# An antibody Fv against a Bacillota response regulator

A lone tyrosine sits among the mostly polar and charged residues of a largely helical site. The target is a response regulator transcription factor from a Bacillota bacterium, possibly just one domain of it.

Target sequence: MKQTGGHVVSTNNRKPNCPPPEEEANSKAKLLDLLTPREKEVLSLLARGYNNNEIAACLHISKHTVKNHVSNIYHKLEMDDRTQIALLAVRHGFVKLD

Starting Fv: VH: QVQLQESGPGLVKPSETLSLTCTVSGGPILNDDSSLGWIRQPPGKGLEWIGSIYGDGNTNYNPSLKSRVTISVDTSKNQFSLKMNSMTAADTAVYYCARQDESDGDDDDDDDDEWFSYWGQGTLVTVSS VL: QSALTQPPSVSGAPGQRVAISCTGSSASPGSRYVFHWYQQLPRTAPKLLIYGNNKRPSGVPDRFSGSQSGTSASLVITGLQPEDEADYFCQSLIPRTLAEVFGTGTKVTVL

In silico complex, binder last:
């Protein structure tokens, strides 16, 4: 995280910087098209806050099959944070929170 | 109490296939909350995960070894096995089988926490011409 | 796929505190990893010591504790005993591949 525009740039600033710009969120949105239909189902449940046991029960598959789908979603979206992929999914219309 | 025991040859020639078997006693070989893994340790070195087989029959392998490794299970004998093709001197190691356990899904923080609860005693496999 | 990095060795006198770090090459900022720890006494198989960052299985003394911060973890041994002289390994999972990764290992020497 760096300041620009003529200011002295701090190279070791620990401030939490800036939610990703809309450009980064939009580039991740294109990666959603790489998901298979099953991975999209898993992402939808994950974004609603379901844990892997609950997803497995809903989809009638094993926990390890769910883990593989979640791992593939992380890989395809280039993300490792369950909360961040949930937020991405909500932003792009996979689930509406009510 | 779950116990694991490795068996197989201690000496393998270069380019040959290693075949090891692990016998599980004191409980079922697989269930929904556990899996079975193979780990190796070259003499004086660290631990390297080879692969795992899960309750649903799926496998996952170390990407660096995947092209030459097969793990399978025989539930009727309470055994699972490792086959590793094209052995070289770099494959000389103690080979362990282990049972992996996971949280029951009630923990709030993590959906990816598996650990190796029970280990076999290990078997040394030497690759030598 | 790099191993989790640990110091090659640490040492302490009986009764003292030692700490062993376990540092991953971060996959992404803000990622959290779950770490497990194993004790390997000379010429024996590894034994589970800590799971889920900080939980002890039955039979492991409370002088062993674990913690996690970001992509790093620490194992602490308080009241160091001669029988704690062993190799210690951390282990974690790579989320994008489900590959299991062990740390490079740390030898604990009791002086």
């Amino acid at each position: 995280m760096k300041q620009t525009g003529g200011h002295v740039v701090s190279t070791n600033n620990r401030k939490p910087n800036c939610p990703p710009p809309e450009e980064e969120a939009n580039s991740k949105a294109k990666l959603l098209d790489l998901l298979t239909p099953r991975e999209k189902e898993v992402l939808s449940l994950l974004a609603r806050g379901y844990n892997n046991n609950e997803i497995a029960a809903c989809l009638h598959i094993s926990k390890h099959t769910v883990k593989n789908h979640v791992s593939n979603i992380y890989h395809k979206l280039e993300m490792d944070d369950r909360t961040q992929i949930a937020l991405l999914a909500v932003r792009h219309g996979f689930v509406k929170l009510d | 109490q779950v116990q694991l025991q490795e068996s197989g040859p201690g000496l393998v020639k270069p380019s040959e296939t290693l075949s090891l078997t692990c016998t599980v006693s004191g409980g079922p070989i697989l269930n929904d909350d556990s899996s079975l893994g193979w780990i190796r340790q070259p003499p004086g070195k660290g631990l390297e995960w080879i692969g795992s087989i899960y309750g649903d029959g799926n496998t996952n392998y170390n990407p660096s070894l995947k092209s030459r490794v097969t793990i399978s299970v025989d539930t009727s004998k309470n055994q699972f096995s490792l086959k590793m093709n094209s052995m070289t001197a770099a494959d000389t190691a103690v080979y362990y089988c282990a049972r992996q356990d996971e949280s029951d899904g009630d923990d709030d923080d993590d959906d990816d926490d598996e650990w190796f609860s029970y280990w076999g005693q290990g078997t040394l496999v030497t690759v030598s011409s | 796929q790099s191993a989790l990095t640990q110091p090659p060795s640490v040492s302490g006198a009986p009764g003292q505190r030692v700490a062993i770090s376990c540092t991953g090459s971060s996959a992404s900022p803000g990622s959290r990893y779950v770490f497990h720890w194993y004790q390997q006494l000379p010429r024996t198989a590894p034994k589970l010591l800590i799971y889920g960052n900080n939980k002890r299985p039955s039979g492991v003394p409370d002088r062993f504790s674990g913690s996690q911060s970001g992509t790093s973890a620490s194992l602490v041994i308080t009241g160091l005993q001669p029988e704690d002289e062993a190799d210690y390994f951390c282990q974690s999972l790579i989320p994008r591949t489900l590959a299991e990764v062990f740390g490079t290992g740390t030898k604990v020497t009791v002086l």

All structures and changes in binding described here are computed predictions, unconfirmed by measurement. Binder residues carry H: (heavy chain) or L: (light chain), while unprefixed residues, such as that tyrosine, Y74, belong to the target. Numbering is sequential along each chain. Each variant is compared with the parent sequence, the best design so far.

## CDR-L3 and the heavy-chain loops along the helix

What does L:L98E do in CDR-L3?

Result: It ranks far lower. The leucine rests against K67, N68 and S71, whereas the glutamate variant cannot be placed reliably. This spot probably suits a nonpolar side chain, despite the nearby lysine.

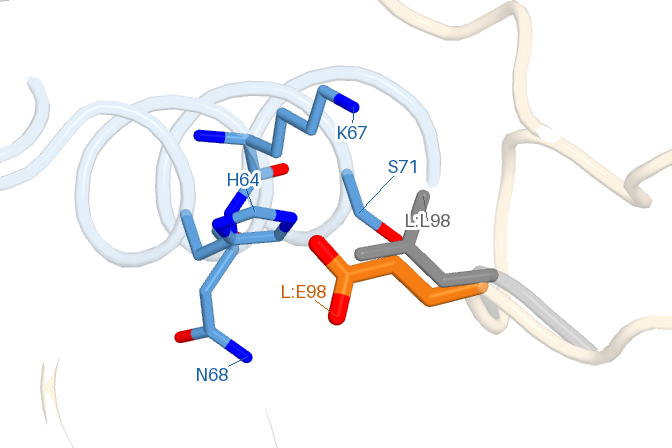
L:L98E, old side chain gray and new orange, with target H64, K67, N68 and S71 in blue. Throughout, dashed lines are the polar contacts of just the one model drawn; the text follows the consensus of the predictions, so the two can differ.

How does H:D56N fare in CDR-H2?

Result: The change is predicted to be deleterious. Aspartate hydrogen-bonds to S62 and T65; asparagine keeps only the T65 bond as the binder shifts. A carboxylate may be the better acceptor for these hydroxyls.

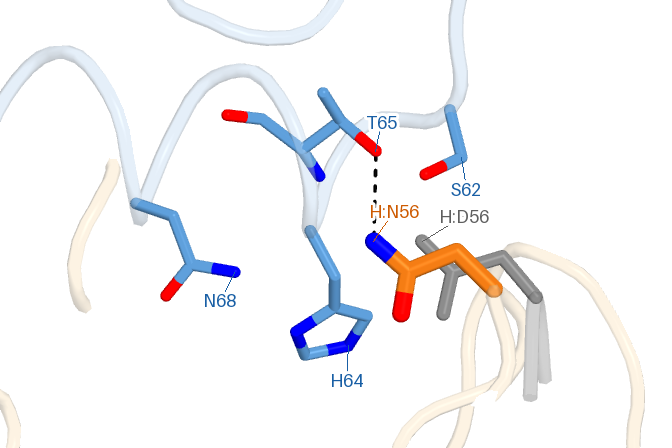
H:D56N with target S62, H64 and T65.

What follows from H:D33S in CDR-H1?

Result: It is predicted to be neutral and is not kept. The salt bridge to K63 disappears, and the binder moves, trading the H:D104 backbone hydrogen bond with N53 for one between H:D111 and K67. The bridge appears dispensable.

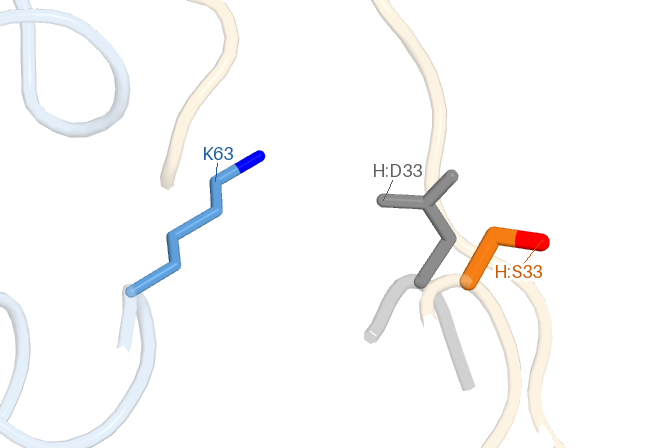
H:D33S with target K63.

What happens when CDR-L3 takes L:R96S and L:T97A?

Result: The pair ranks worse. Serine retains the backbone bond to S71 and the packing against Y74 and H75, but loses arginine's salt bridge to D80 and hydrogen bond to the E78 backbone. L:A97 only grazes S71. New hydrogen bonds in the shifted complex, H:N58 to T65 and L:S31 to D80, apparently do not compensate.

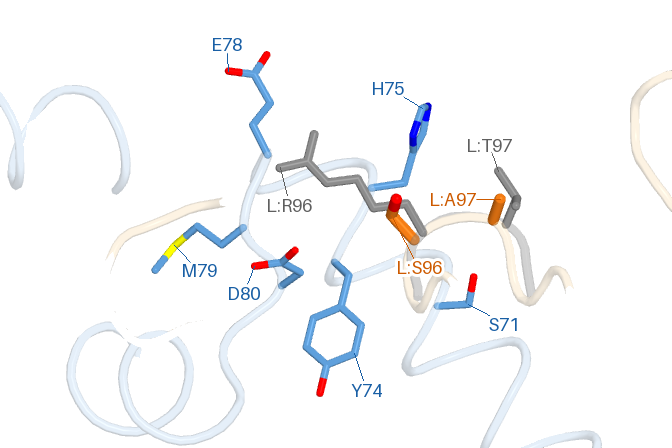
L:R96S and L:T97A with target S71, Y74, E78 and D80.

How does H:E114N in CDR-H3 combine with L:R96N?

Result: This variant ranks far worse. No dependable complex emerges. Short neutral amides replace the salt-bridge partners of both K67 and D80, and either loss could contribute.

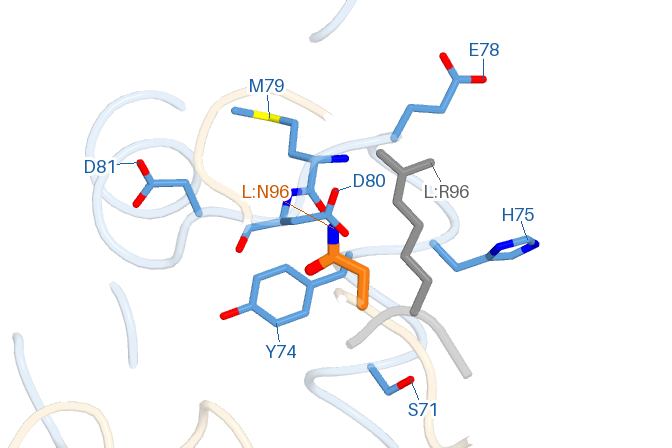
L:R96N, overlaid on the parent's pose, with target Y74, E78 and D80.

What about H:D33Q with L:R96K?

Result: The combination is predicted to be strongly deleterious. Its binding mode is uncertain. Lysine keeps the charge but lacks the branched guanidinium that probably lets arginine reach both E78 and D80. Glutamine also removes a charge facing K63, so the cause is unresolved.

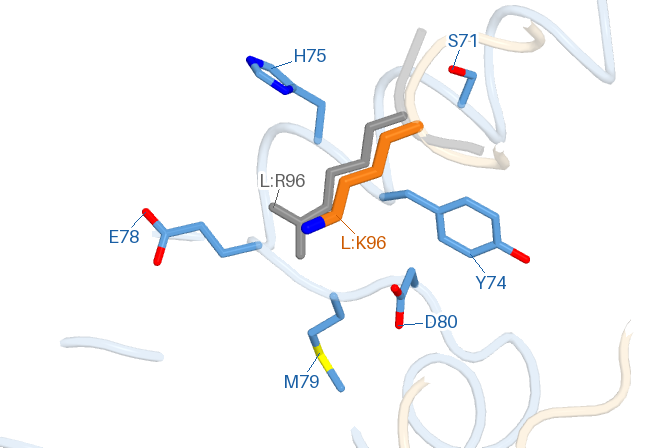
L:R96K with target Y74, E78 and D80.

Where does H:D32I, in CDR-H1, rank?

Result: It ranks far lower. The aspartate merely brushes H64, yet isoleucine leaves the binder without a credible placement. Direct contacts do not explain this.

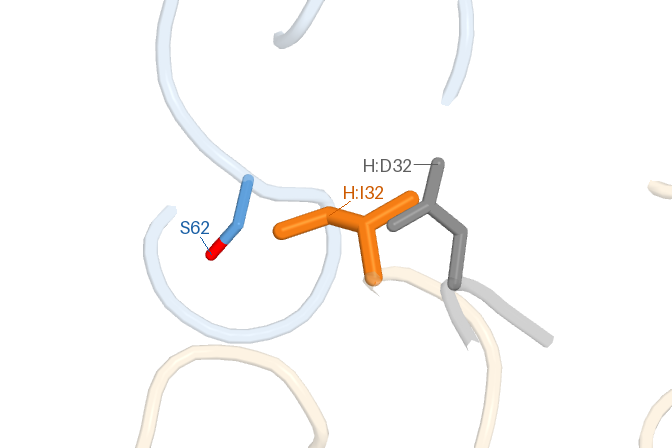
H:D32I, overlaid on the parent's pose, with target S62.

What does L:R96F do alone?

Result: It is predicted to be deleterious. The ring lies against Y74 and D80 but cannot reproduce arginine's polar bonds to E78 and D80. The binder shifts, and L:P95 and L:T97 lose their backbone bonds to S71. Bulk alone seems insufficient here.

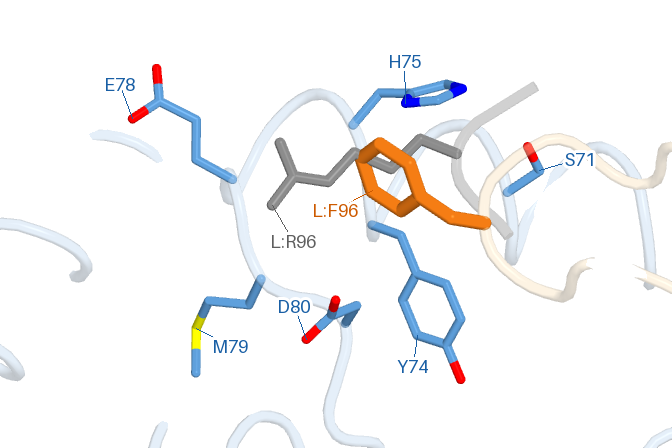
L:R96F with target S71, Y74 and D80.

How does the aromatic change H:D32F compare?

Result: This variant ranks far worse. Like isoleucine, phenylalanine yields no trustworthy complex. The aspartate may support the loop's shape or solvation, since it hardly meets the target.

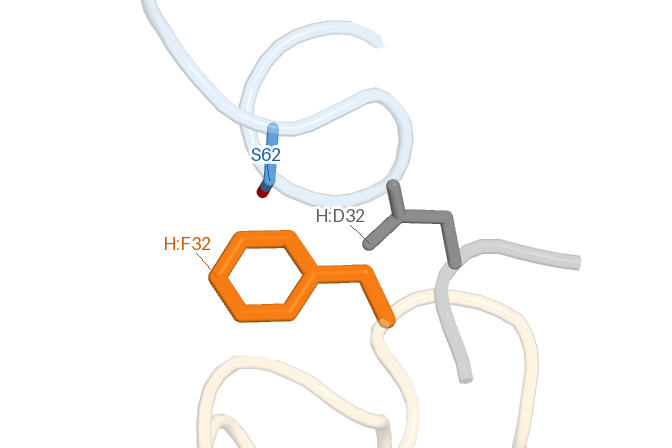
H:D32F, overlaid on the parent's pose, with target S62.

## The interface rim and CDR-H2

What comes of H:G105T in CDR-H3 with L:A27K in CDR-L1?

Result: They rank level with the parent sequence, which stays. Lysine settles against D80 without a salt bridge, while threonine gives up glycine's faint contact with N51 and N53. Hydrogen bonds lost elsewhere, to T65 and N53, may offset any gain.

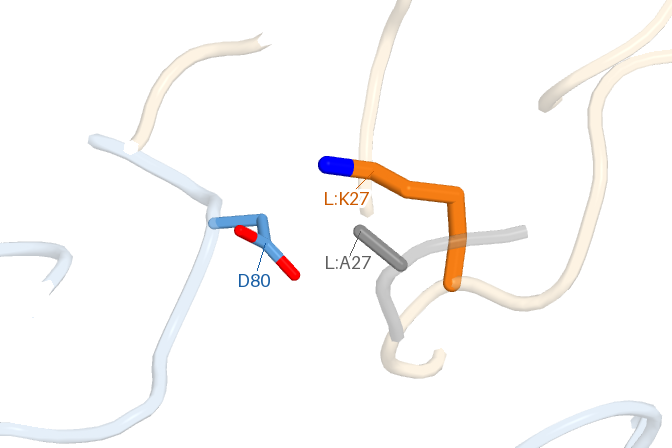
L:A27K with target D80.

What is the effect of H:N58H in CDR-H2?

Result: The change is predicted to be neutral and is left behind. Asparagine skims T65 and N68, whereas histidine packs against H64 and T65 and hydrogen-bonds to the latter. However, the binder shifts and L:T97 loses its bond to S71, perhaps cancelling the benefit.

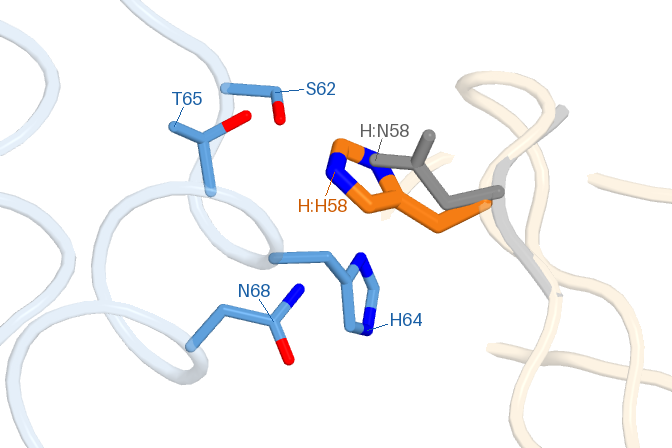
H:N58H, with the parent overlaid on the new pose, beside target H64 and T65.

How does H:D56S fare?

Result: Serine ranks lower. It scarcely reaches S62, and the hydrogen bonds to S62 and T65 are gone. Together with the asparagine variant, this suggests that both charge and reach matter.

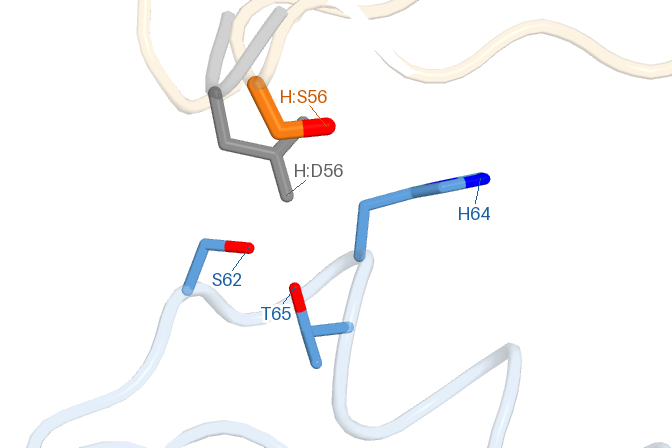
H:D56S with target S62, H64 and T65.

What if H:Y54W accompanies H:D56S?

Result: The pair ranks far lower. Tyrosine lies against H64 in the parent sequence, but this variant has no well-defined placement. Because H:D56S alone costs less, the larger ring probably adds to the penalty, at least alongside serine.

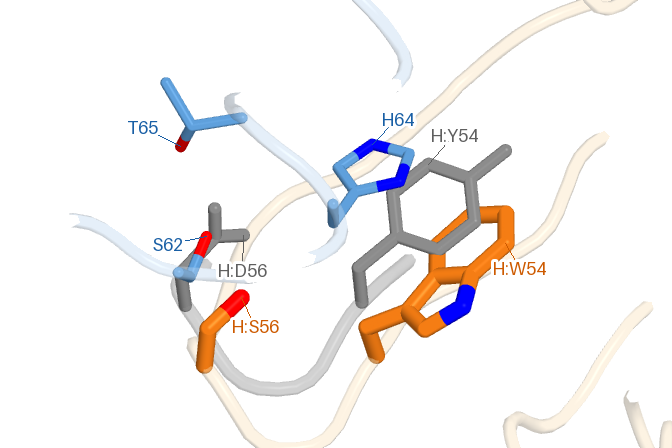
H:Y54W and H:D56S with target S62, H64 and T65.

## The acidic CDR-H3 loop

What does shortening an acid, H:E102D, do?

Result: It is predicted to be beneficial, and the variant becomes the parent sequence. Glutamate pairs with K67; aspartate bridges both K63 and K67. As the binder shifts, H:D112 gains a hydrogen bond to Y74 and a salt bridge to R82, and L:P95 meets D80. The shorter side chain may seat the whole loop better against this basic surface.

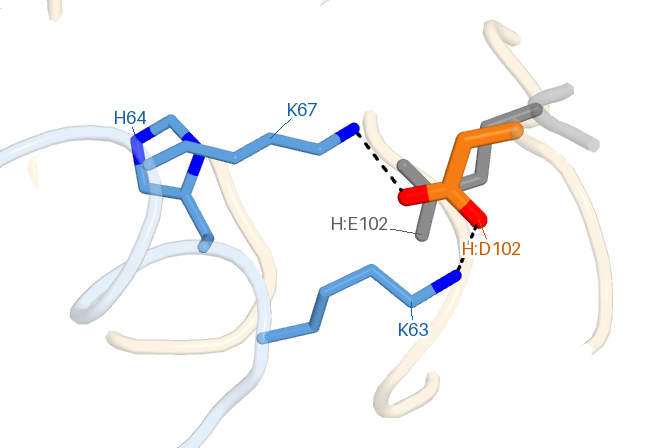
H:E102D with target K63, H64 and K67.

How do H:S103D and H:D112A perform together?

Result: They rank about the same and are not carried forward. H:D103 preserves serine's backbone bond to K63, while alanine drops the links to Y74 and R82. Either those links contribute little or the relocated negative charge compensates.

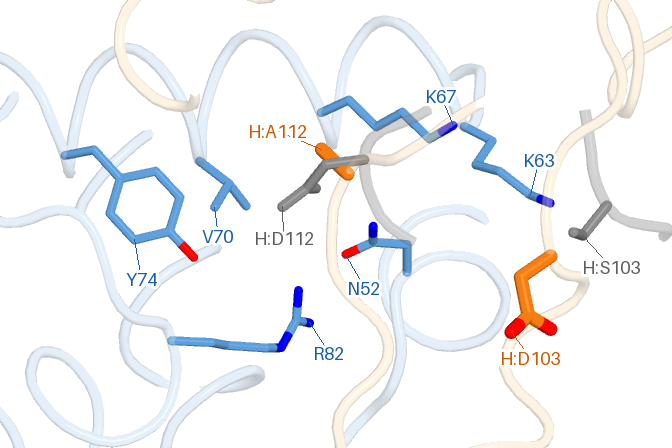
H:S103D and H:D112A with target K63, Y74 and R82.

## The light chain around target D80

What does L:S28N do in CDR-L1?

Result: It is predicted to be neutral, so serine stays. The hydrogen bond to D80 fades to a glancing contact, and the H:D33 bridge to K63 and L:P95 packing on D80 also go. None seems decisive.

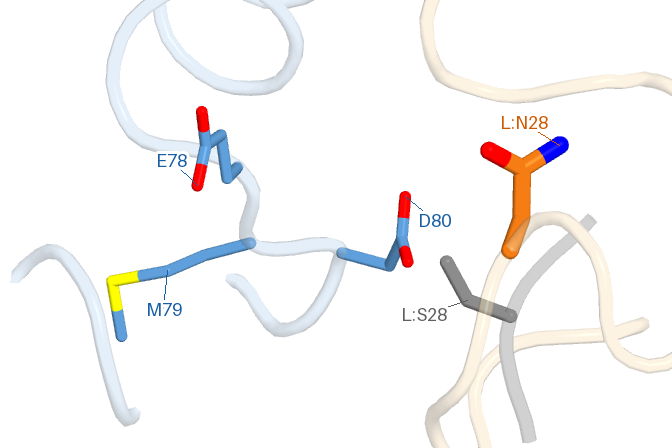
L:S28N with target E78, M79 and D80.

Where does H:N58S with L:P95R rank?

Result: This variant ranks higher and becomes the parent sequence. Arginine retains proline's contacts with S71 and Y74 but not its packing on D80, which gains a hydrogen bond from L:S31. H:S58 grazes H64, where the asparagine it replaces has no stable contact. Positive charge near D80 may help, though neither change is tested alone.

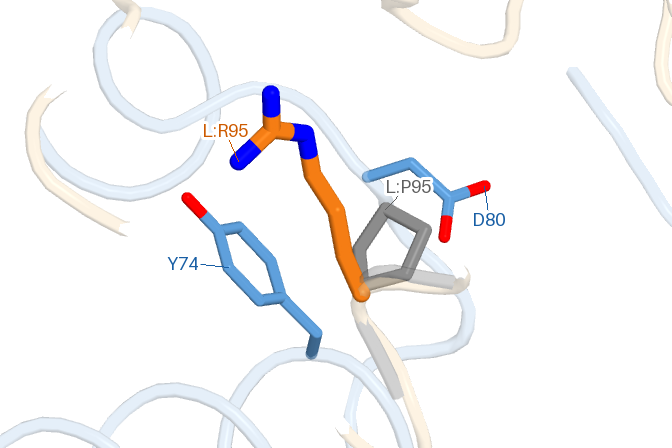
L:P95R, with the parent overlaid on the new pose, beside target Y74 and D80.

What happens with H:D104S in CDR-H3 and L:R32N in CDR-L1?

Result: The pair ranks better, and both changes are kept. Serine gives up the salt bridge that H:D104 now makes to K63. Asparagine replaces arginine's packing against D81 with a backbone hydrogen bond. L:S31 loses its bond to D80, but new ones join L:S26 to D80, L:S28 to the E78 backbone and L:P29 to Q84. A closer fit of CDR-L1 is plausible, although the changes cannot be credited separately.

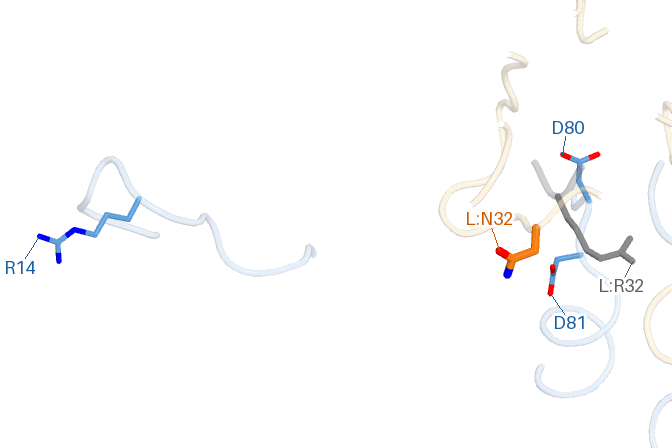
L:R32N with target R14, D80 and D81.

## What the target wants from a binder

The best design carries H:N58S, H:E102D, H:D104S, L:R32N and L:P95R. It ranks far higher than the start, with a confidently predicted interface.

Final Fv: VH: QVQLQESGPGLVKPSETLSLTCTVSGGPILNDDSSLGWIRQPPGKGLEWIGSIYGDGSTNYNPSLKSRVTISVDTSKNQFSLKMNSMTAADTAVYYCARQDDSSGDDDDDDDDEWFSYWGQGTLVTVSS VL: QSALTQPPSVSGAPGQRVAISCTGSSASPGSNYVFHWYQQLPRTAPKLLIYGNNKRPSGVPDRFSGSQSGTSASLVITGLQPEDEADYFCQSLIRRTLAEVFGTGTKVTVL

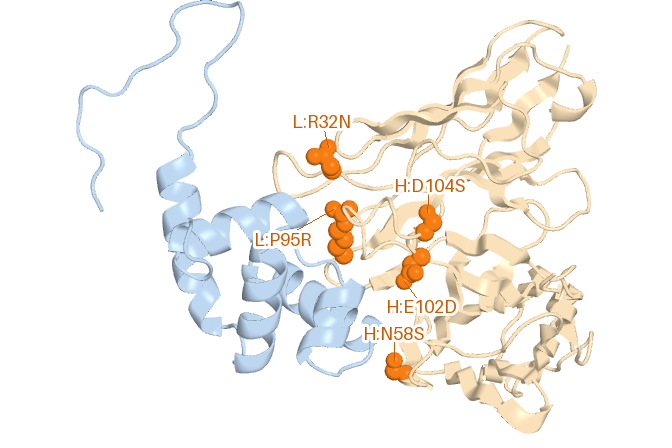
The final complex, target pale blue and binder pale orange, with side chains that differ from the start as orange spheres.

The predictions favor acidic CDR-H3 side chains facing the target's basic residues: a short aspartate, H:D102, at K63 and K67, supported by H:E114 at K67 and H:D111 at R82. In CDR-H2 they favor the carboxylate of H:D56 near S62, with the ring of H:Y54 against H64.

On the light chain, they favor L:R96 reaching past Y74 and H75 to E78 and D80, and nonpolar L:L98 against K67, N68 and S71. L:R95 at Y74 and polar L:N32 at D81 are each favored alongside a heavy-chain serine change.

They argue against glutamate in place of L:L98, hydrophobic replacements for H:D32, neutral replacements for H:D56, and giving up L:R96. Adding a contact does not by itself improve predicted binding, since others can be lost as the binder moves.